Target, a plasmid stabilization protein from Verrucomicrobiota: MKPYVFHREADEEFLEALRYYARISPELGGRFYDEMEKLLGDVRKAPLRYRVIRQPVRRHLSEIFPYALFYVDRPEDVWVLAVAHFRRKPLYWTHRLG

Starting antibody Fv, heavy chain (HC) and light chain (LC): VH: QVQLQQSGAELVKPGASVKLSCKASGYDITDYMMYWVKQRPGQGLEWIGEIMPLVGLTNFNEKFKSKATLTVDKSSSTAYMQLSSLTSEDSAVYYCTRPGKRDYWGQGTLVTVSA VL: DIQMTQSPASLSVSVGETVTITCRASENINDLLAWYQQKQGKSPQLLVYAADDLKDGVPSRFSGSGSGTQYSLKINSLQSEDFGSYYCQHFFELPLTFGGGTKLEIK

The two are predicted to dock like this:
């Protein structure tokens, strides 16, 4: 599978969301973790499959949690730019590209 | 094979309550959200609310917050919606649905509120 | 709440024609919009997820497009089985809301 790199702010978003669900229940936290792992695996297997939101950034949606992965397919890796709740302001992560 | 099987039609009097069921089969009910949707005869669709079956956490359209109660019995893989203080405005078909790109819908339950 | 304004409310068309149904959101919903088809006496069924992602098994004559606040469902070369009602729904934030629907009838 293609290598991946998390932007530092995306990693922080993932951990914050994970803590939120784990405080509700440890089992729910585990389900969230498993779902994010699935989304990441999907992107690494087929980086060009998912909708371009704004070149070069693509979005892959969870069907279980109101979260999406935003990422860039780079020659060497998949760059995960955001782990974003659906209600975040559109394009809030654009400064992470620069 | 995923199925959502809903309970049969209800004929009830104003002021009563009714409890509708939605039995999930072919998947683990705790793996997905469940929505409930209202459709009055000849009219459009309204989202009533949702439940996370794993933990019983619910969210409602404010319009229905005092009308509907959502629960799940995980051991029987069955979601429930109770509608209280029924009026003629509650006469509708009610659907349960598992949302997402691979959606599934129950067949609907007709509730008729008649004096 | 986000309001979904769907048009037209009804449409009378012949088999083989091309149909476009539109849905306008009262604010940016970031392409988080689904299209549903409901045939008479049946449950709704998803056609398009997240604005333009056609559900597996849905004929390629269906397509979704749009962004921001403006979205469309297009049906090319209408078939007899396409008659029924069509609804958009956003899933950007709670509460989720549907458009008012479009009833598609044979001319």
């Amino acid at each position: 599978m293609k290598p991946y790199v998390f932007h530092r702010e995306a990693d922080e978003e993932f951990l914050e969301a994970l803590r939120y669900y784990a405080r509700i229940s440890p089992e729910l936290g585990g389900r969230f973790y498993d779902e994010m792992e699935k989304l990441l695996g999907d992107v690494r297997k087929a980086p060009l499959r998912y909708r371009v939101i704004r070149q070069p950034v693509r979005r892959h949606l969870s069907e279980i949690f109101p979260y999406a992965l935003f990422y860039v397919d780079r020659p060497e890796d998949v760059w995960v730019l955001a782990v974003a709740h659906f209600r975040r302001k559109p394009l809030y992560w654009t400064h992470r590209l620069g | 094979q995923v199925q959502l099987q809903q309970s049969g039609a209800e004929l009830v009097k104003p002021g009563a309550s009714v409890k509708l069921s939605c039995k999930a089969s072919g998947y683990d009910i705790t793996d997905y959200m469940m929505y409930w949707v209202k459709q009055r005869p000849g009219q459009g669709l309204e989202w009533i609310g949702e439940i996370m079956p794993l933990v019983g956490l619910t969210n409602f359209n404010e319009k229905f917050k005092s009308k509907a109660t959502l629960t799940v019995d995980k051991s029987s893989s069955t979601a429930y919606m109770q509608l209280s203080s029924l009026t003629s405005e509650d006469s509708a078909v009610y659907y349960c649905t598992r949302p997402g790109k691979r959606d599934y819908w129950g067949q609907g339950t007709l509730v008729t509120v008649s004096a | 709440d986000i309001q979904m304004t769907q048009s037209p409310a009804s449409l009378s068309v012949s088999v083989g024609e091309t149909v476009t149904i539109t849905c306008r959101a009262s604010e940016n919903i970031n392409d988080l919009l689904a299209w549903y088809q409901q045939k008479q006496g049946k449950s709704p069924q998803l056609l398009v997820y997240a604005a333009d992602d056609l559900k597996d098994g849905v004929p390629s004559r269906f397509s979704g497009s749009g962004s921001g606040t403006q979205y469309s469902l297009k049906i090319n070369s209408l078939q007899s089985e396409d008659f029924g009602s069509y609804y958009c729904q956003h899933f950007f934030e709670l509460p989720l809301t549907f458009g008012g629907g479009t009833k598609l009838e044979i001319k």

Antibody residues carry an HC or LC label and are numbered sequentially along each chain, not by an antibody convention. Structures and changes in binding were all computed, and nothing was measured at the bench.

The site was rich in arginine, with exposed hydrophobic patches among the charges. The heavy chain covered a helical region containing target Ile24, Glu27, Leu28 and Arg31, and reached a loop bearing Glu63 and Ile64. The light chain met the target's strand residues Arg59 and Leu61, along with its loop residues Arg51, Phe86, Arg87 and Pro90. Each mutant was built from the best design so far, called the reference, and compared with it.

## Mutant 1: HC 55 and LC 93

HC V55Y and LC E93W made the modelled interaction much weaker. In the starting design, HC Val55 in CDR-H2 had rested against target Ile24 and Leu28, while LC Glu93 in CDR-L3 lay along target Arg87. The mutant had no reliable pose, so its contacts could not be read. Either large aromatic ring may have crowded its site, and tryptophan also removed a negative charge beside an arginine.

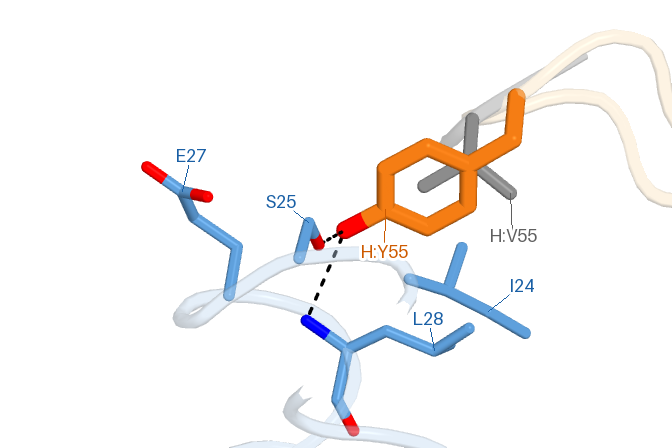
HC V55Y is shown near target Ile24, Ser25, Glu27 and Leu28, with the old side chain gray, the new one orange and target residues blue. Throughout, dashed lines are the polar contacts of just the one model drawn; the text follows the consensus of the predictions, so the two can differ.

## Mutant 2: HC 31, HC 32 and LC 30

With HC D31N, HC Y32E and LC N30S, the modelled interaction weakened sharply. In CDR-H1, HC Asp31 had formed a salt bridge with target Arg31, and HC Tyr32 had covered target Ile64. LC Asn30 in CDR-L1 had touched target Pro90 and made a backbone hydrogen bond to target Arg59. No dependable arrangement emerged for the mutant. Placing a carboxylate against hydrophobic Ile64 was a plausible cost, though it was not tested alone.

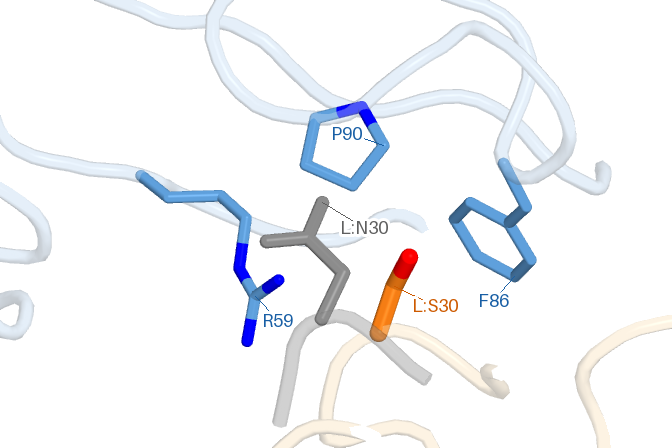
LC N30S is shown with target Arg59, Phe86 and Pro90.

## Mutant 3: HC 100, LC 28 and LC 49

HC G100S, LC N28F and LC Y49R gave a weaker modelled interaction. All three original residues had only grazed the target. Now HC Ser100 and the framework residue LC Arg49 pressed against target Glu63, with LC Arg49 also hydrogen bonding to the backbone of target Ser62. LC Phe28 settled on target Pro90, while LC Asn30 lost its hold there. The gains in contact did not explain the decline, and the starting design remained the reference.

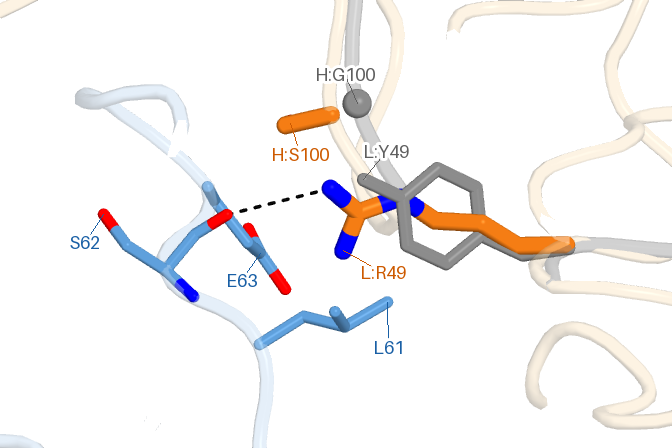
LC Y49R and HC G100S are shown with target Leu61, Ser62 and Glu63.

## Mutant 4: HC 31, LC 51 and LC 52

HC D31Y, LC A51V and LC D52L gave a stronger modelled interaction. HC Tyr31 lay against target Arg31 in place of the salt bridge. In CDR-L2, LC Val51 made close contact with target Arg51, which alanine had hardly reached, and LC Leu52 kept the contact with that arginine but gave up aspartate's salt bridge. Arginine has a hydrocarbon stem and a flat head, so nonpolar neighbours can suit it, which may account for the gain. This mutant became the reference.

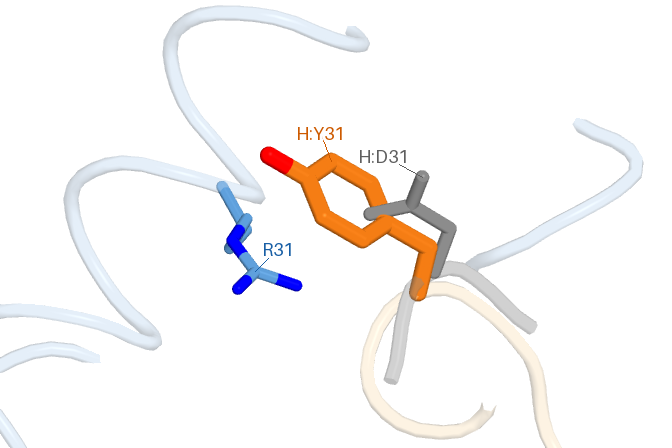
HC D31Y is shown beside target Arg31.

## Mutant 5: HC 100 and LC 32

After HC G100N and LC L32E, the modelled interaction was far weaker. HC Gly100 in CDR-H3 had sat at the edge of target Glu63, and LC Leu32 had nestled against target Leu61 and Phe86. The model could not place the mutant with confidence. Burying glutamate on that hydrophobic patch would probably be costly, although the loss of a flexible glycine could also have contributed.

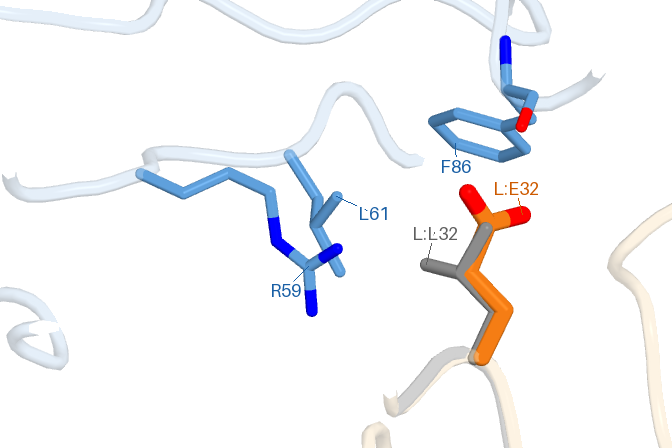
LC L32E is shown with target Arg59, Leu61 and Phe86, with the mutant laid onto the earlier design's pose.

## Mutant 6: HC 31, LC 52 and LC 92

HC Y31D, LC L52D and LC F92L left the modelled interaction essentially unchanged. LC Asp52 regained its salt bridge to target Arg51, HC Asp31 made a backbone hydrogen bond to target Arg31, and LC Leu92 touched target Phe86 and Arg87 as phenylalanine had.

Elsewhere, LC Glu27 paired with target Arg87, but HC Lys101 approached the like-charged target Arg49. HC Thr30 lost its hydrogen bonds to target Arg31, and HC Leu54 left target Leu28. Gains and losses may have cancelled, and mutant 4 stayed the reference.

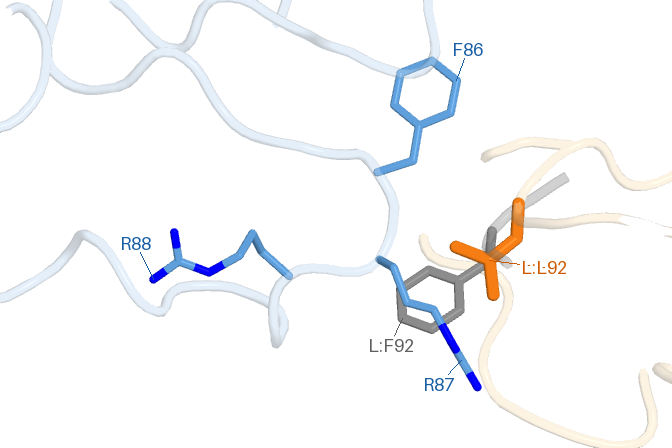
LC F92L is shown with target Phe86, Arg87 and Arg88.

## Mutant 7: HC 57 and LC 51

A much weaker modelled interaction followed HC L57F and LC V51T. HC Leu57 had brushed target Ile24 and LC Val51 had leaned on target Arg51, but neither replacement kept a stable contact. The pose shifted, HC Lys101 lost its backbone hydrogen bond to target Glu63, and LC Phe91 came off target Leu61. Threonine resembles valine with a methyl exchanged for a hydroxyl, so polarity may have hurt, as may the bulk of phenylalanine.

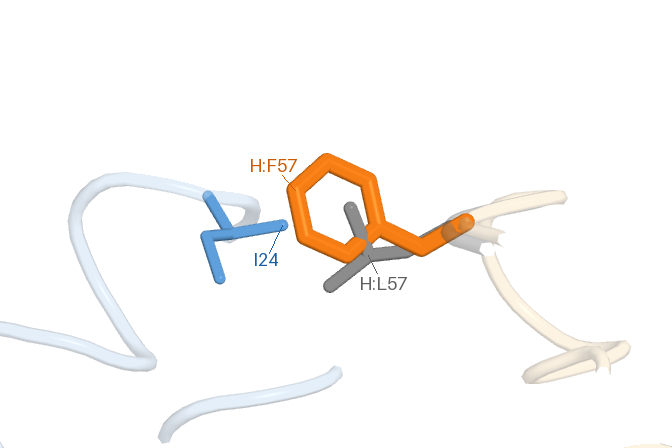
HC L57F is shown near target Ile24.

## Mutant 8: HC 100 and LC 92

HC G100L and LC F92L weakened the modelled interaction. HC Leu100 made no more of target Glu63 than glycine had, and LC Leu92 only skimmed target Phe86 and Arg87. HC Arg102 gained a salt bridge to target Glu63, but HC Lys101 lost its backbone bond to that residue and LC Phe91 lost target Leu61. Since LC Leu92 had appeared in mutant 6 without a net penalty, its effect may have depended on the accompanying mutations.

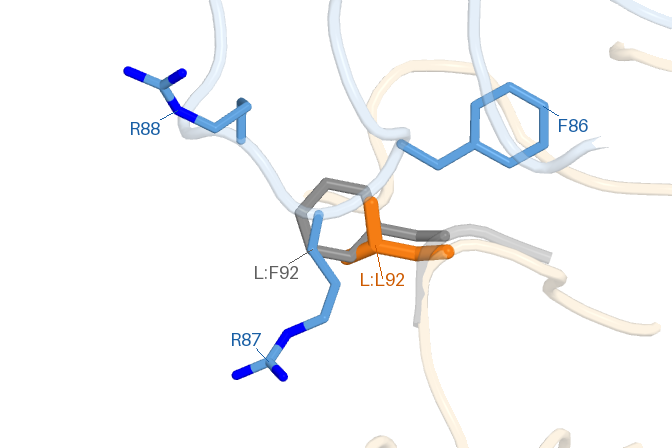
LC F92L is shown beside target Phe86, Arg87 and Arg88.

## Mutant 9: HC 31 and LC 30

The pair HC Y31R and LC N30T weakened the modelled interaction greatly. HC Arg31 brought a positive charge close to target Arg31, where tyrosine had made neutral contact. LC Thr30 preserved asparagine's contacts and added a hydrogen bond to target Arg59, while LC Asp31 no longer lay closely against target Arg51. Repulsion between the arginines was the likeliest explanation.

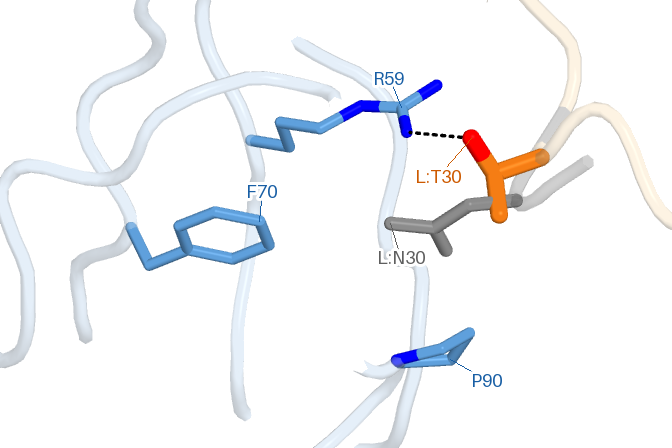
LC N30T is shown with target Arg59, Phe70 and Pro90.

## Mutant 10: HC 31 and LC 93

With HC Y31D and LC E93D, the modelled interaction grew stronger. HC Asp31 restored the salt bridge to target Arg31. The shorter LC Asp93 still touched target Arg87, but without the salt bridge glutamate had made in the reference. One ion pair thus replaced another, and the contacts did not clearly explain the gain. The result did suggest that tyrosine at HC 31 was dispensable. This mutant became the reference, retaining LC Val51 and Leu52.

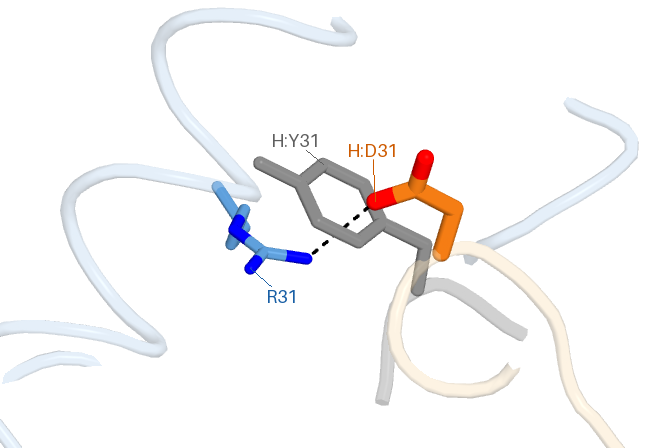
HC Y31D is shown beside target Arg31.

## Mutant 11: HC 57 and LC 92

HC L57V and LC F92W left the modelled interaction much weaker. HC Leu57 had been in light contact with target Ile24, and LC Phe92 had fitted against target Phe86 and Arg87. No trustworthy pose was found. Tryptophan's fused rings may have been too wide for that site, or the branched valine may have disturbed CDR-H2.

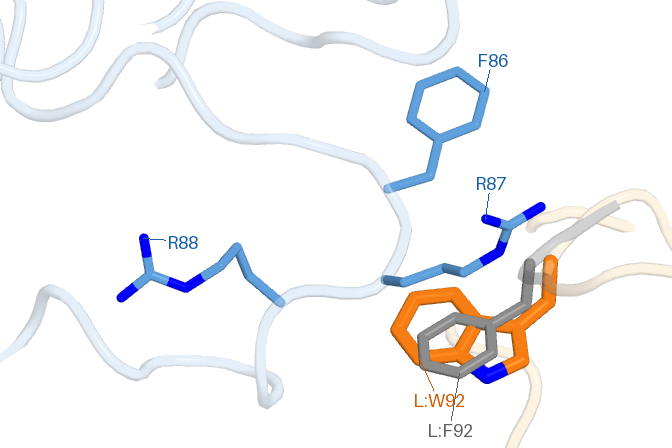
LC F92W is shown with target Phe86, Arg87 and Arg88.

## Mutant 12: HC 33, LC 53 and LC 92

The modelled interaction became far weaker with HC M33S, LC D53E and LC F92L. HC Met33 had just reached target Ile64, LC Asp53 had made no persistent contact, and LC Phe92 had covered target Phe86 and Arg87. The mutant's placement was too uncertain to reveal a cause. Shrinking two hydrophobic side chains may have removed support from the interface or the loops themselves.

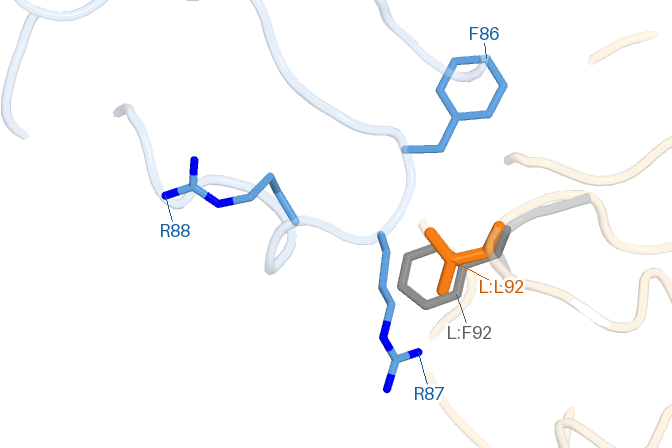
LC F92L is shown with target Phe86, Arg87 and Arg88, with the mutant superimposed on the earlier design's pose.

## Mutant 13: HC 102 and LC 92

HC R102S and LC F92Y strengthened the modelled interaction. HC Ser102, like the arginine before it, was only marginally in touch with target Glu63. LC Tyr92 kept the contacts with target Phe86 and Arg87, extended to Pro90, and hydrogen bonded to the backbone of target Arg87 and Arg88. Tyrosine adds a hydroxyl to the same ring, which probably let it anchor this loop. Removing a positive charge near an arginine-rich surface may also have helped. Both mutations entered the reference.

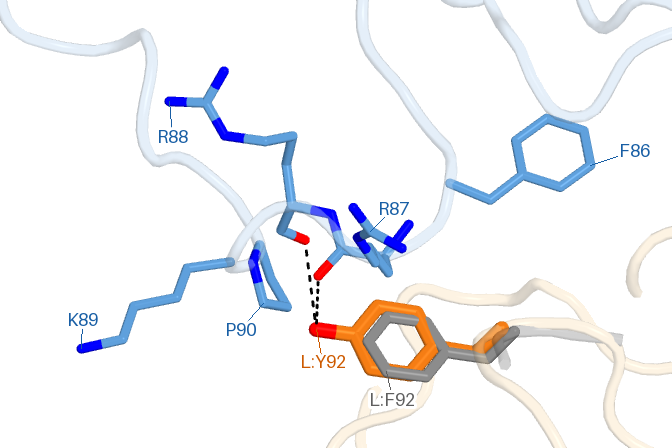
LC F92Y is shown with target Phe86, Arg87, Arg88, Lys89 and Pro90.

## Mutant 14: LC 51, LC 92 and LC 93

LC V51A, Y92F and D93E made the modelled interaction far weaker. LC Ala51 scarcely reached target Arg51, and LC Phe92 lost target Pro90 and tyrosine's hydrogen bonds, although LC Glu93 recovered a salt bridge to target Arg87. At target Arg31, HC Thr30 lost its hydrogen bonds and HC Asp31 exchanged its salt bridge for a backbone bond. These reversions supported the value of LC Val51, Tyr92 and Asp93 as a group, without ranking them.

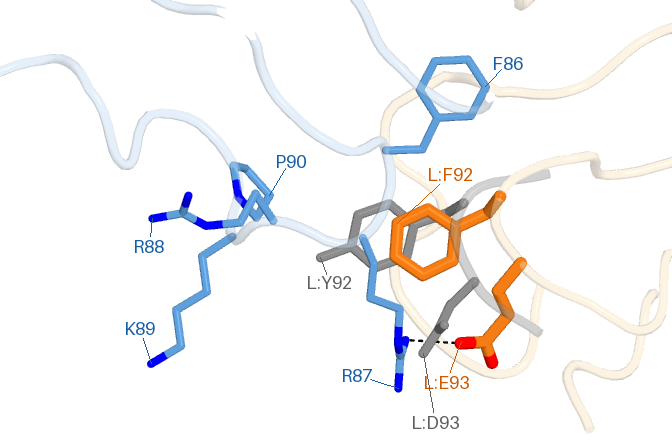
LC Y92F and D93E are shown with target Phe86, Arg87, Arg88, Lys89 and Pro90.

## Mutant 15: HC 30, LC 28 and LC 49

HC T30Q, LC N28W and LC Y49I produced a much weaker modelled interaction. HC Thr30 had hydrogen bonded to target Arg31, LC Asn28 had rested on target Pro90, and LC Tyr49 had bordered target Leu61, Ser62 and Glu63. The mutant lacked a credible pose. Longer glutamine may have missed threonine's bonding geometry, and tryptophan may have overfilled the space by the proline.

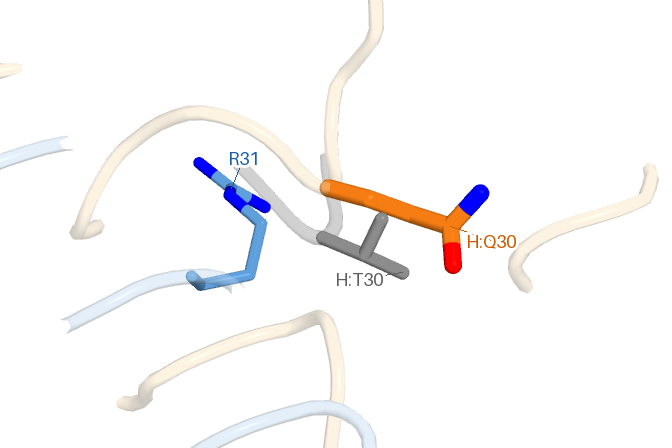
HC T30Q is shown beside target Arg31.

## What the predictions favored

Mutant 13 was the best design overall, with a confidently predicted interface and a much stronger modelled interaction than the start. It differed by HC R102S and LC A51V, D52L, F92Y and E93D.

Final sequence: VH: QVQLQQSGAELVKPGASVKLSCKASGYDITDYMMYWVKQRPGQGLEWIGEIMPLVGLTNFNEKFKSKATLTVDKSSSTAYMQLSSLTSEDSAVYYCTRPGKSDYWGQGTLVTVSA VL: DIQMTQSPASLSVSVGETVTITCRASENINDLLAWYQQKQGKSPQLLVYAVLDLKDGVPSRFSGSGSGTQYSLKINSLQSEDFGSYYCQHFYDLPLTFGGGTKLEIK

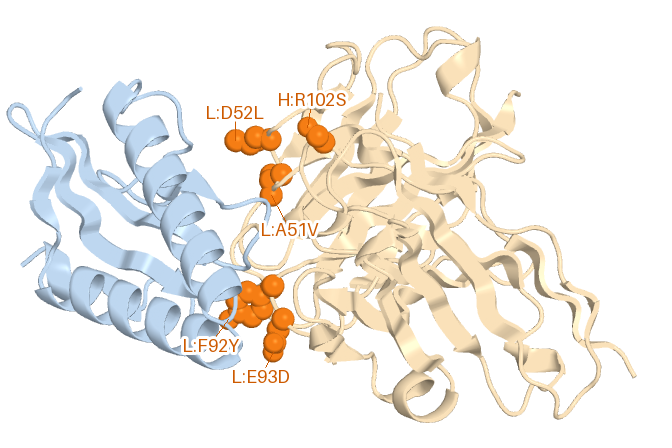
The whole final complex is shown with the target pale blue, the binder pale orange and side chains that differ from the start as orange spheres.

Because mutations always came in groups, the preferences at single positions remained inferences. On the heavy chain, the predictions favored Thr30 and Asp31 as polar partners for target Arg31, with tyrosine also workable at HC 31. HC Tyr32 covered target Ile64, and HC Met52, Leu54 and Val55 supplied nonpolar contact around target Leu28. HC Lys101 held target Glu63.

On the light chain, they favored nonpolar Val51 and Leu52 against target Arg51, with LC Asp31 providing the countercharge. Target Leu61 and Phe86 suited hydrophobic LC Leu32 and Phe91. The target loop from Phe86 to Pro90 was best matched by LC Tyr92, offering both a ring and a hydroxyl, with the short acidic LC Asp93 beside it.

The predictions argued against a positive charge facing target Arg31, carboxylates on the hydrophobic patches, larger aromatics at HC 55, HC 57 or LC 28, tryptophan at LC 92 or 93, and replacing HC Gly100. An added salt bridge or hydrogen bond was no guarantee of stronger predicted binding, especially when established contacts were lost elsewhere.